# Binder design against a HIT domain-containing protein

Target sequence: MLANDLCVAFFDRSPVNPGHLLIIPKAHRRDWFAMTDVERQAMAALLEEGKALLAARFQPDGYNIGLNCGAAAGQTVFHCHCHLIPRYVGDMSDPRGGVRGVIPSRQRTAISQQAKAL

Starting binder: SKKEKEFISKFESLIKKGAPVKDIFNLLMEIADDAKLAQAVYDYLKENGLFKKIGNAEDSEYIESIFDIILSN

Modelled complex:
């Protein structure tokens, strides 16, 4: 577990990949938009500490950072939690588009599709 | 287990004496990275109706939300 004055971080029990961290404010904030500016800064600081811990322990090849804000975005627990998801080469067939894949049919863009310009 | 019984006793004590909700949150953070223990404590609190005894309804919802995040419920 990592912590600072305003936030804590711990491992997700249903990880997307090995080392998936959750970062939450200590105060009860519904989502990212309900957090104060200093709470958001504290979350950003723990994201950096979390990245350093994950780099030392898991050697990820990349990261996704995300929050689900509101039920329409898939939020099911209404205390703000930020996902730090380590990524590894080969963890999916084509990771291009990244977080655009929150709607799977929209993950690829015209830029991703430009690979066909061989 | 001895560790499980020890933590459950601590949660019960905080609830019984009406401790500030931040004390319950801080105790939860001691087990946030122990999924088996966190699940056992959650199950006990739920089975014994102890969540409803945490301060007011807002405090109960807050602490239950933290458990849900810890357990990926």
């Amino acid at each position: 577990m990592l912590a600072n004055d305003l936030c804590v971080a711990f491992f997700d029990r249903s990880p997307v990949n090995p080392g998936h961290l959750l970062i939450i404010p200590k105060a009860h904030r519904r989502d990212w938009f309900a957090m104060t500016d200093v709470e958001r800064q504290a979350m950003a600081a723990l994201l950096e500490e979390g990245k350093a811990l994950l780099a030392a322990r898991f050697q990820p090849d990349g990261y996704n950072i995300g929050l689900n804000c509101g039920a329409a975005a898939g939020q099911t627990v209404f205390h703000c939690h930020c996902h730090l998801i380590p990524r590894y080469v080969g963890d999916m067939s084509d990771p291009r588009g990244g977080v655009r894949g929150v709607i799977p049919s929209r993950q690829r863009t015209a830029i991703s599709q430009q690979a066909k310009a061989l | 287990s001895k560790k499980e019984k020890e933590f459950i006793s601590k949660f019960e004590s905080l609830i019984k004496k009406g401790a500030p909700v931040k004390d319950i949150f801080n105790l939860l953070m001691e087990i946030a990275d122990d999924a088996k223990l966190a699940q056992a404590v959650y199950d006990y609190l739920k089975e014994n109706g102890l969540f409803k005894k945490i301060g007011n309804a807002e405090d109960s919802e807050y602490i239950e939300s933290i458990f849900d995040i810890i357990l990926s419920n």

All structures and binding effects described here are model predictions, not experimental findings.

## Helix 4 and the binder's C-terminus

The interaction made by the Y62H/S65D mutant is predicted to gain strength over the starting binder. Both swaps lie in binder helix 4. H62 keeps tyrosine's hydrogen bond to the target's K26 backbone and its contact with H28, trading H79 for A27. Where S65 only grazed the target, D65 hydrogen-bonds to target H28 and rests against V77. That bond may help, but the swaps are not separated. Both enter the template, the best design so far, on which each new mutant is built.

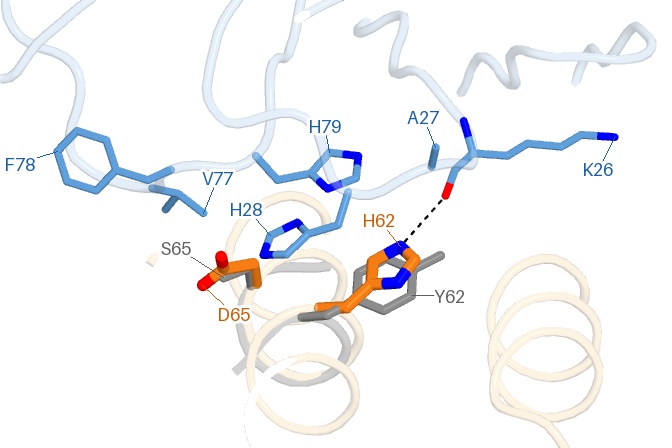
Y62H/S65D near target K26, A27, H28, V77 and H79, with old side chains gray, new ones orange and target residues blue. Here and below, any dashes link polar atoms that lie close in one sampled model; the text follows the consensus of the predictions, so the two can differ.

The Q39R/H62L/I70F mutant is expected to lose much of its affinity for the target. The model cannot place it reliably, so its contacts are unknown. Arginine in helix 3 would put a positive charge beside Q39's hydrogen-bond partner, target R13. Leucine cannot make H62's side-chain bond, and phenylalanine might crowd target F10, which I70 touches. Any of these could be responsible.

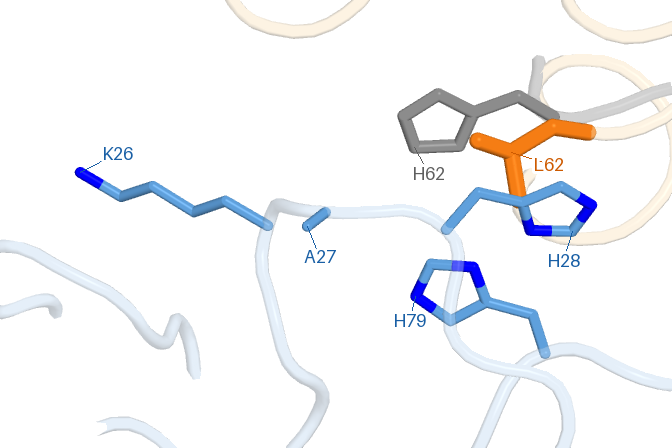
H62L laid onto the earlier design's pose, near target K26, A27, H28 and H79.

When S72E is introduced into the template, predicted binding declines. Serine, in the binder's C-terminal loop, hydrogen-bonds to target D12. Glutamate bonds to target S14 instead and brings its negative charge close to D12, while binder I69 loses touch with target I24. Repulsion and extra bulk are both plausible causes.

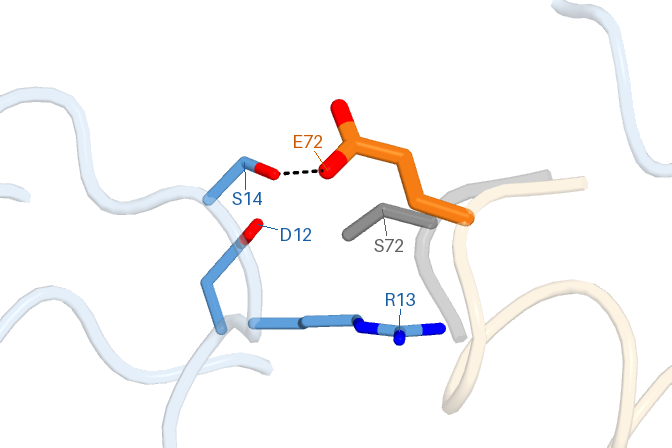
S72E beside target D12, R13 and S14.

## Around the target's F10, I24 and V77

F25L/I69M is expected to weaken the complex greatly, and the model finds no dependable binding mode. In the template, F25 in helix 2 lies against target V8 and K26, while I69 in helix 4 nestles among target F10, I24, V77, H79 and H81. Both replacements remain hydrophobic, which suggests that shape matters at one or both positions.

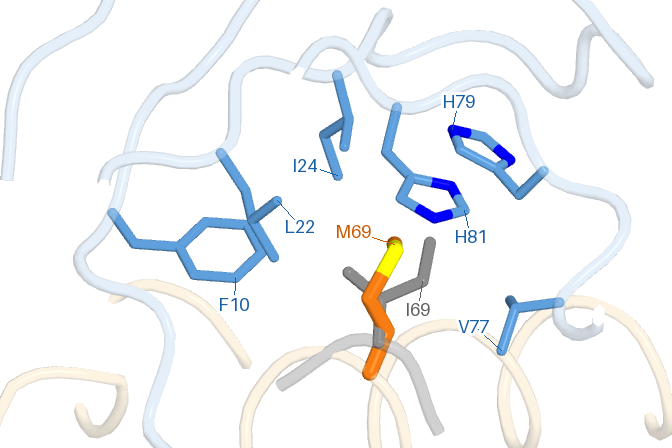
I69M among target F10, L22, I24, V77, H79 and H81.

The interaction made by the I66T/I69A/L71K mutant is predicted to be far weaker than the template's, with no trustworthy placement. Threonine adds a hydroxyl where I66 meets target I24 and H79, and alanine removes most of I69's side chain. Lysine adds positive charge near target R13, which L71 only brushes. Lost hydrophobic contact is a likely cause, though no swap is isolated.

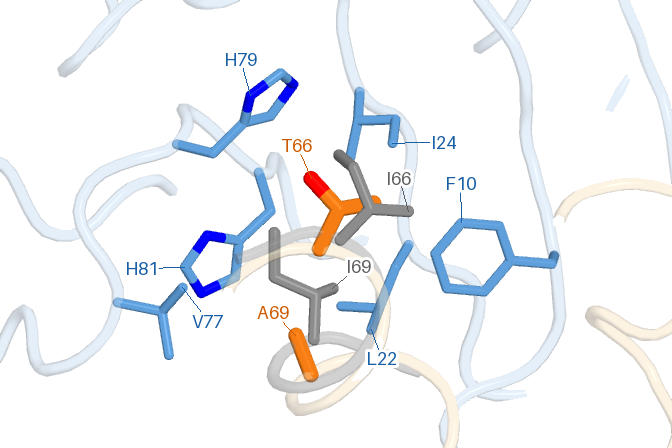
I69A and I66T laid onto the earlier design's pose, near target F10, I24, V77, H79 and H81.

The D65T mutant should lose a great deal of affinity, according to the model. Aspartate's hydrogen bond to target H28 and its contact with V77 give way to a threonine contact with H79. Binder S72 also loses its bond to target D12. Short, branched threonine apparently cannot replace the carboxylate beside H28.

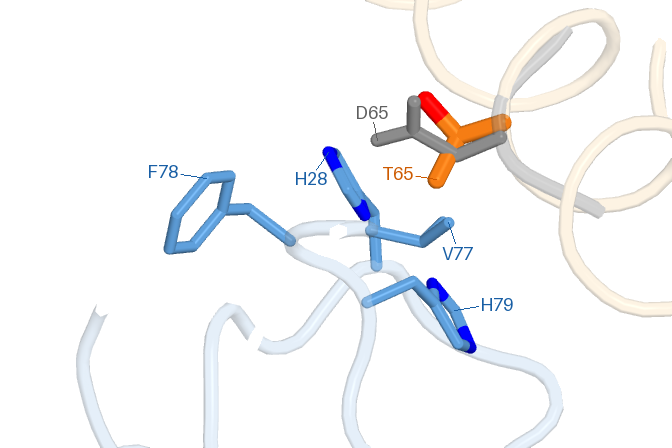
D65T near target H28, V77, F78 and H79.

With F25M/D68E in the template, predicted binding falls sharply. Methionine loses the ring's contact with target V8 and scarcely reaches K26. E68 in helix 4 leans on target V77 just as aspartate did, but binder D65 no longer bonds to target H28. The contacts point more toward position 25, without clearing E68.

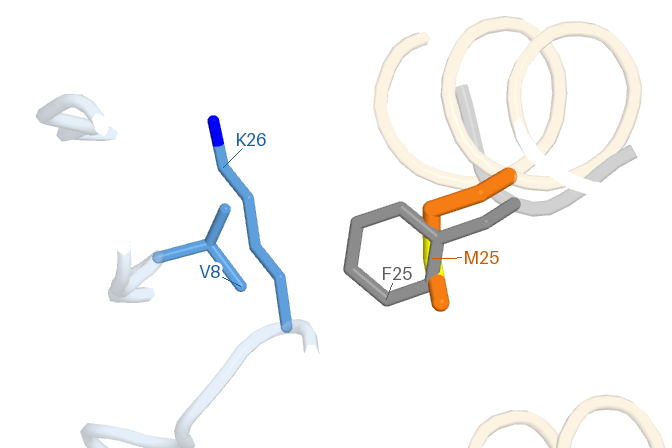
F25M near target V8 and K26.

I69E is expected to weaken the complex severely, leaving no credible bound structure. This swap isolates position 69. A carboxylate among target F10, I24 and V77 would have to shed water with little in return, which probably explains the loss.

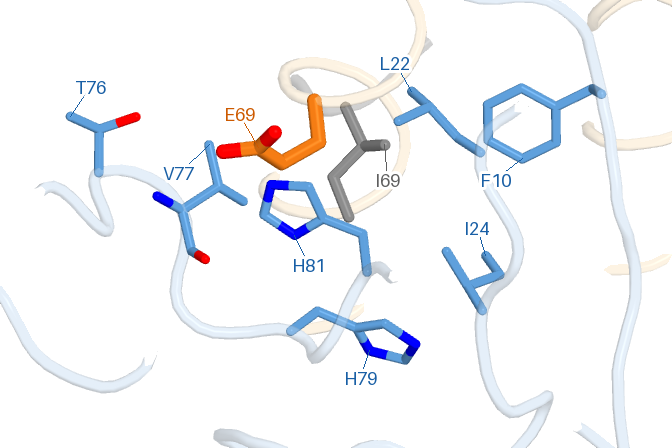
I69E laid onto the earlier design's pose, among target F10, I24, V77, H79 and H81.

The interaction made by the I66S mutant is predicted to lose much of the template's strength, and its position on the target is uncertain. Small, polar serine seems unable to supply the nonpolar surface that isoleucine presents to target I24 and H79.

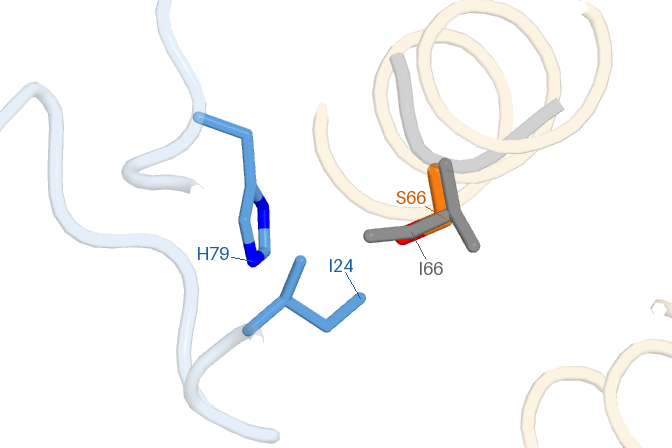
I66S near target I24 and H79.

## The target's N-terminus and R13 loop

The F25K/D33Q mutant is predicted to lose affinity. Lysine hydrogen-bonds to the target's K26 backbone but gives up the contact with V8. In the loop after binder helix 2, D33 bonds to the backbone of target M1 and F11, whereas glutamine bonds to that of L2 and A9. Binder H62 and D65 also lose their hydrogen bonds, so the new bonds appear not to repay what is lost.

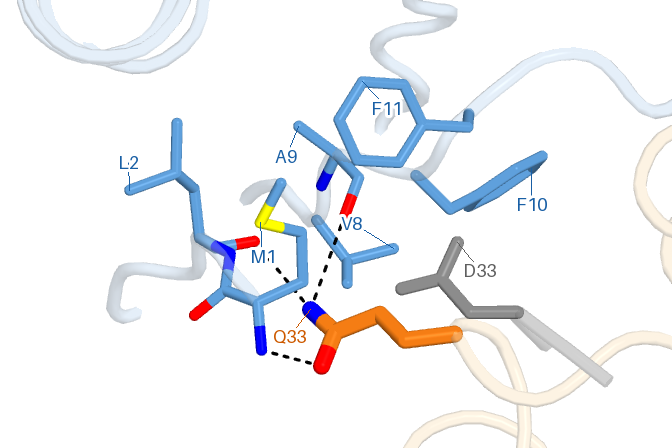
D33Q near target M1, L2, A9, F10 and F11.

When S72L/N73H is introduced, modelled binding declines. Leucine drops the bond to target D12 and only skims R13 and S14. H73 finds no lasting partner, where asparagine lightly touched target T76 and V77. As with S72E, binder I69 loses target I24, hinting that a large residue at 72 disturbs the neighbouring helix.

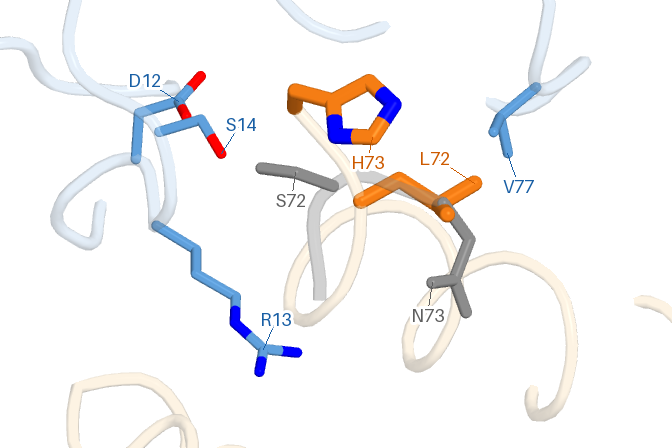
S72L/N73H near target D12, R13, S14 and V77.

Q39E is expected to leave the strength of the complex about unchanged. The hydrogen bond to target R13 becomes a salt bridge, whose attraction may be offset by the cost of taking both charges out of water. The template keeps Q39.

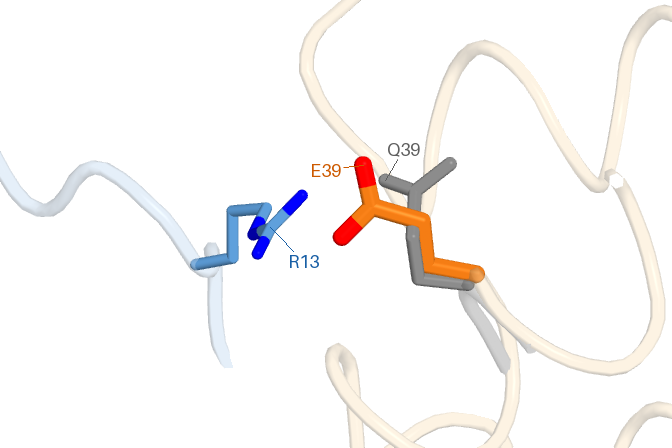
Q39E beside target R13.

The interaction made by the A35H mutant is predicted to gain strength over the template. Alanine in helix 3 simply touches target R13. Histidine keeps that contact and reaches the target's F11 backbone with a hydrogen bond, the probable source of the gain. Binder M29 also meets target F10, and the backbone of binder L71 bonds to R13. A35H is carried forward.

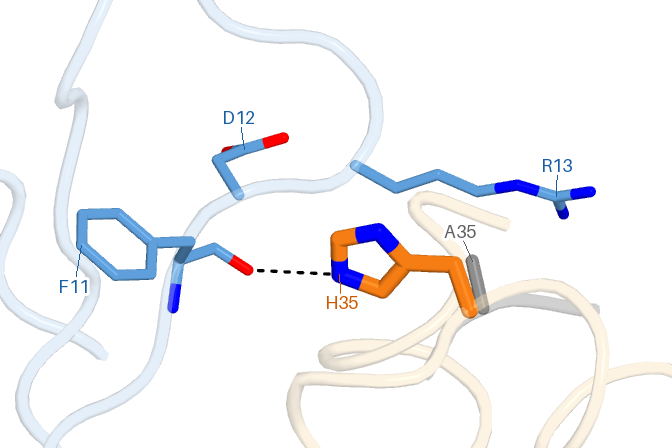
A35H near target F11, D12 and R13.

The A32V/D33W/L71E mutant is expected to lose affinity heavily. V32 touches target F10 as alanine did. Tryptophan spreads over target M1, L2, A9, F10 and F11, exchanging D33's hydrogen bonds for a bond to the A9 backbone, and E71 adds a salt bridge to target R13. However, binder M29, D65 and S72 lose contacts with target F10, H28 and D12, respectively. The added bulk may unseat the rest of the interface.

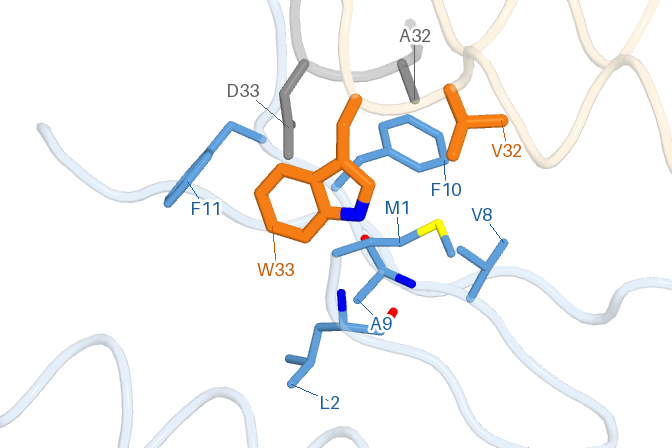
D33W and A32V near target M1, L2, A9, F10 and F11.

## Helices 2 and 4 around the target's I24

When N56S/I66V/S72G is introduced, predicted binding improves. Binder loop position 56 has no lasting target contact before or after. Valine preserves isoleucine's contacts with target I24 and H79, and binder F25 now reaches I24 too. Glycine gives up serine's bonds to target D12 and S14, so these are evidently dispensable here. Smaller side chains may let the helices settle better, but the contacts do not identify which swap helps. All three join the template.

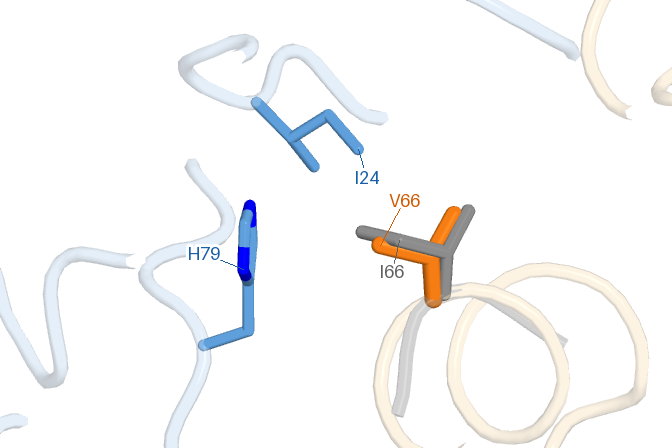
I66V against target I24 and H79.

K17Q/M29E/H62L is expected to weaken the complex substantially. Position 17 in binder helix 1 stays clear of the target. E29 in helix 2 abandons methionine's contacts with target V8 and F10 for M1. L62 touches target K26 but loses the backbone bond and the contacts with A27 and H28. A charge beside nonpolar residues and a missing hydrogen bond could each contribute.

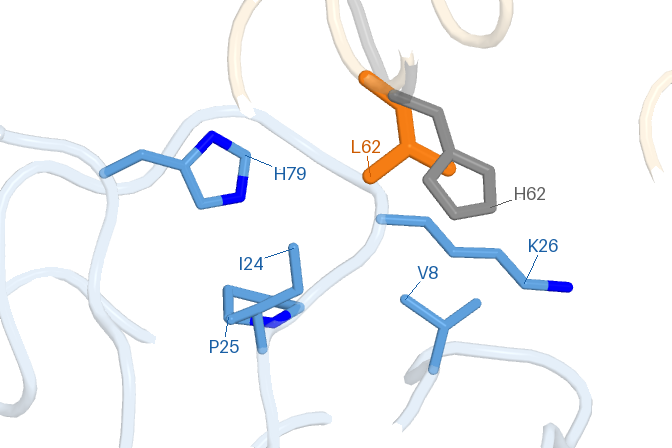
H62L near target V8, I24, P25, K26 and H79, with the old binder laid onto the new pose.

The interaction made by the I69K mutant is predicted to be much weaker than the template's, and the model cannot settle on a placement. As with glutamate, the likely problem is a charge in the largely nonpolar site around target F10, I24 and V77.

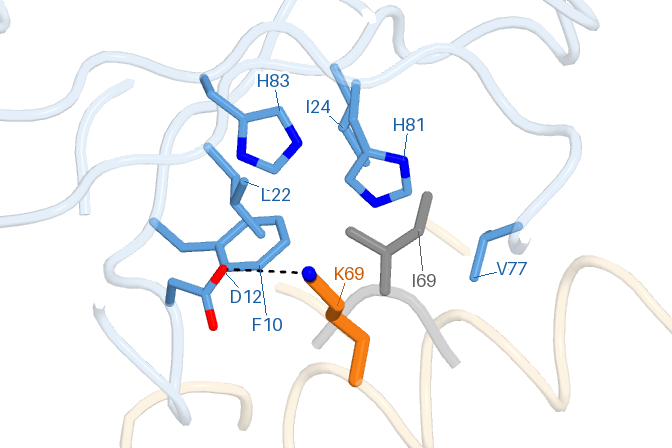
I69K among target F10, D12, I24, V77 and H81.

The F25E mutant is predicted to lose much of its affinity. Glutamate still touches target K26 but leaves V8 and I24, and binder H62 loses target A27. A nearby lysine apparently cannot compensate for the ring's hydrophobic contacts.

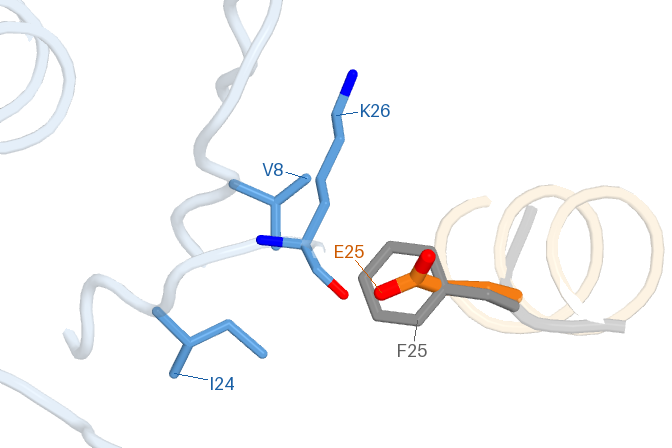
F25E near target V8, I24 and K26.

## What the target wants

The best design is the template carrying A35H/N56S/Y62H/S65D/I66V/S72G. It is predicted to bind far better than the starting binder, with a confidently modelled interface.

Final binder: SKKEKEFISKFESLIKKGAPVKDIFNLLMEIADDHKLAQAVYDYLKENGLFKKIGSAEDSEHIEDVFDIILGN

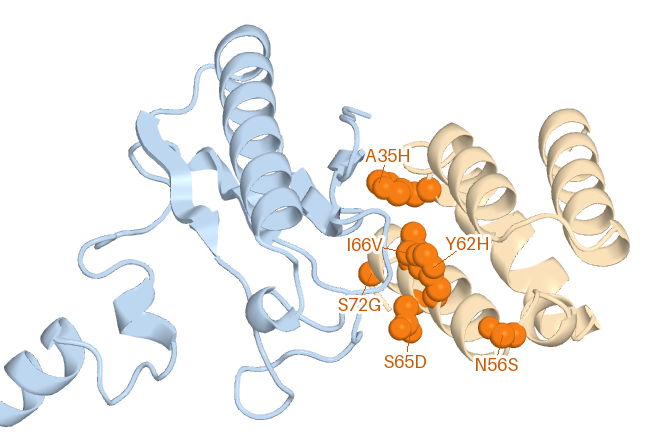
The final complex, with the target pale blue, the binder pale orange and side chains that differ from the start as orange spheres.

The predictions favor a closely fitted hydrophobic centre on the target's V8, F10, I24 and V77. In the binder, that means isoleucine at 69, phenylalanine at 25 and valine or isoleucine at 66, supported by M29, A32 and I70. Around this centre they favor histidine at binder positions 35 and 62 and aspartate at 33, all bonding to the target's backbone. They also favor aspartate at 65 beside target H28, although its hydrogen bond is not seen in the final model. Position 39 accepts glutamine or glutamate opposite target R13, and 72 appears best kept small.

The predictions argue against charge at binder positions 25 and 69, serine at 66 and threonine at 65. Charge at 29, leucine at 62 and bulk at 32 and 33 are also suspect, though seen only alongside other swaps. An added salt bridge or a wider contact patch does not by itself improve predicted binding.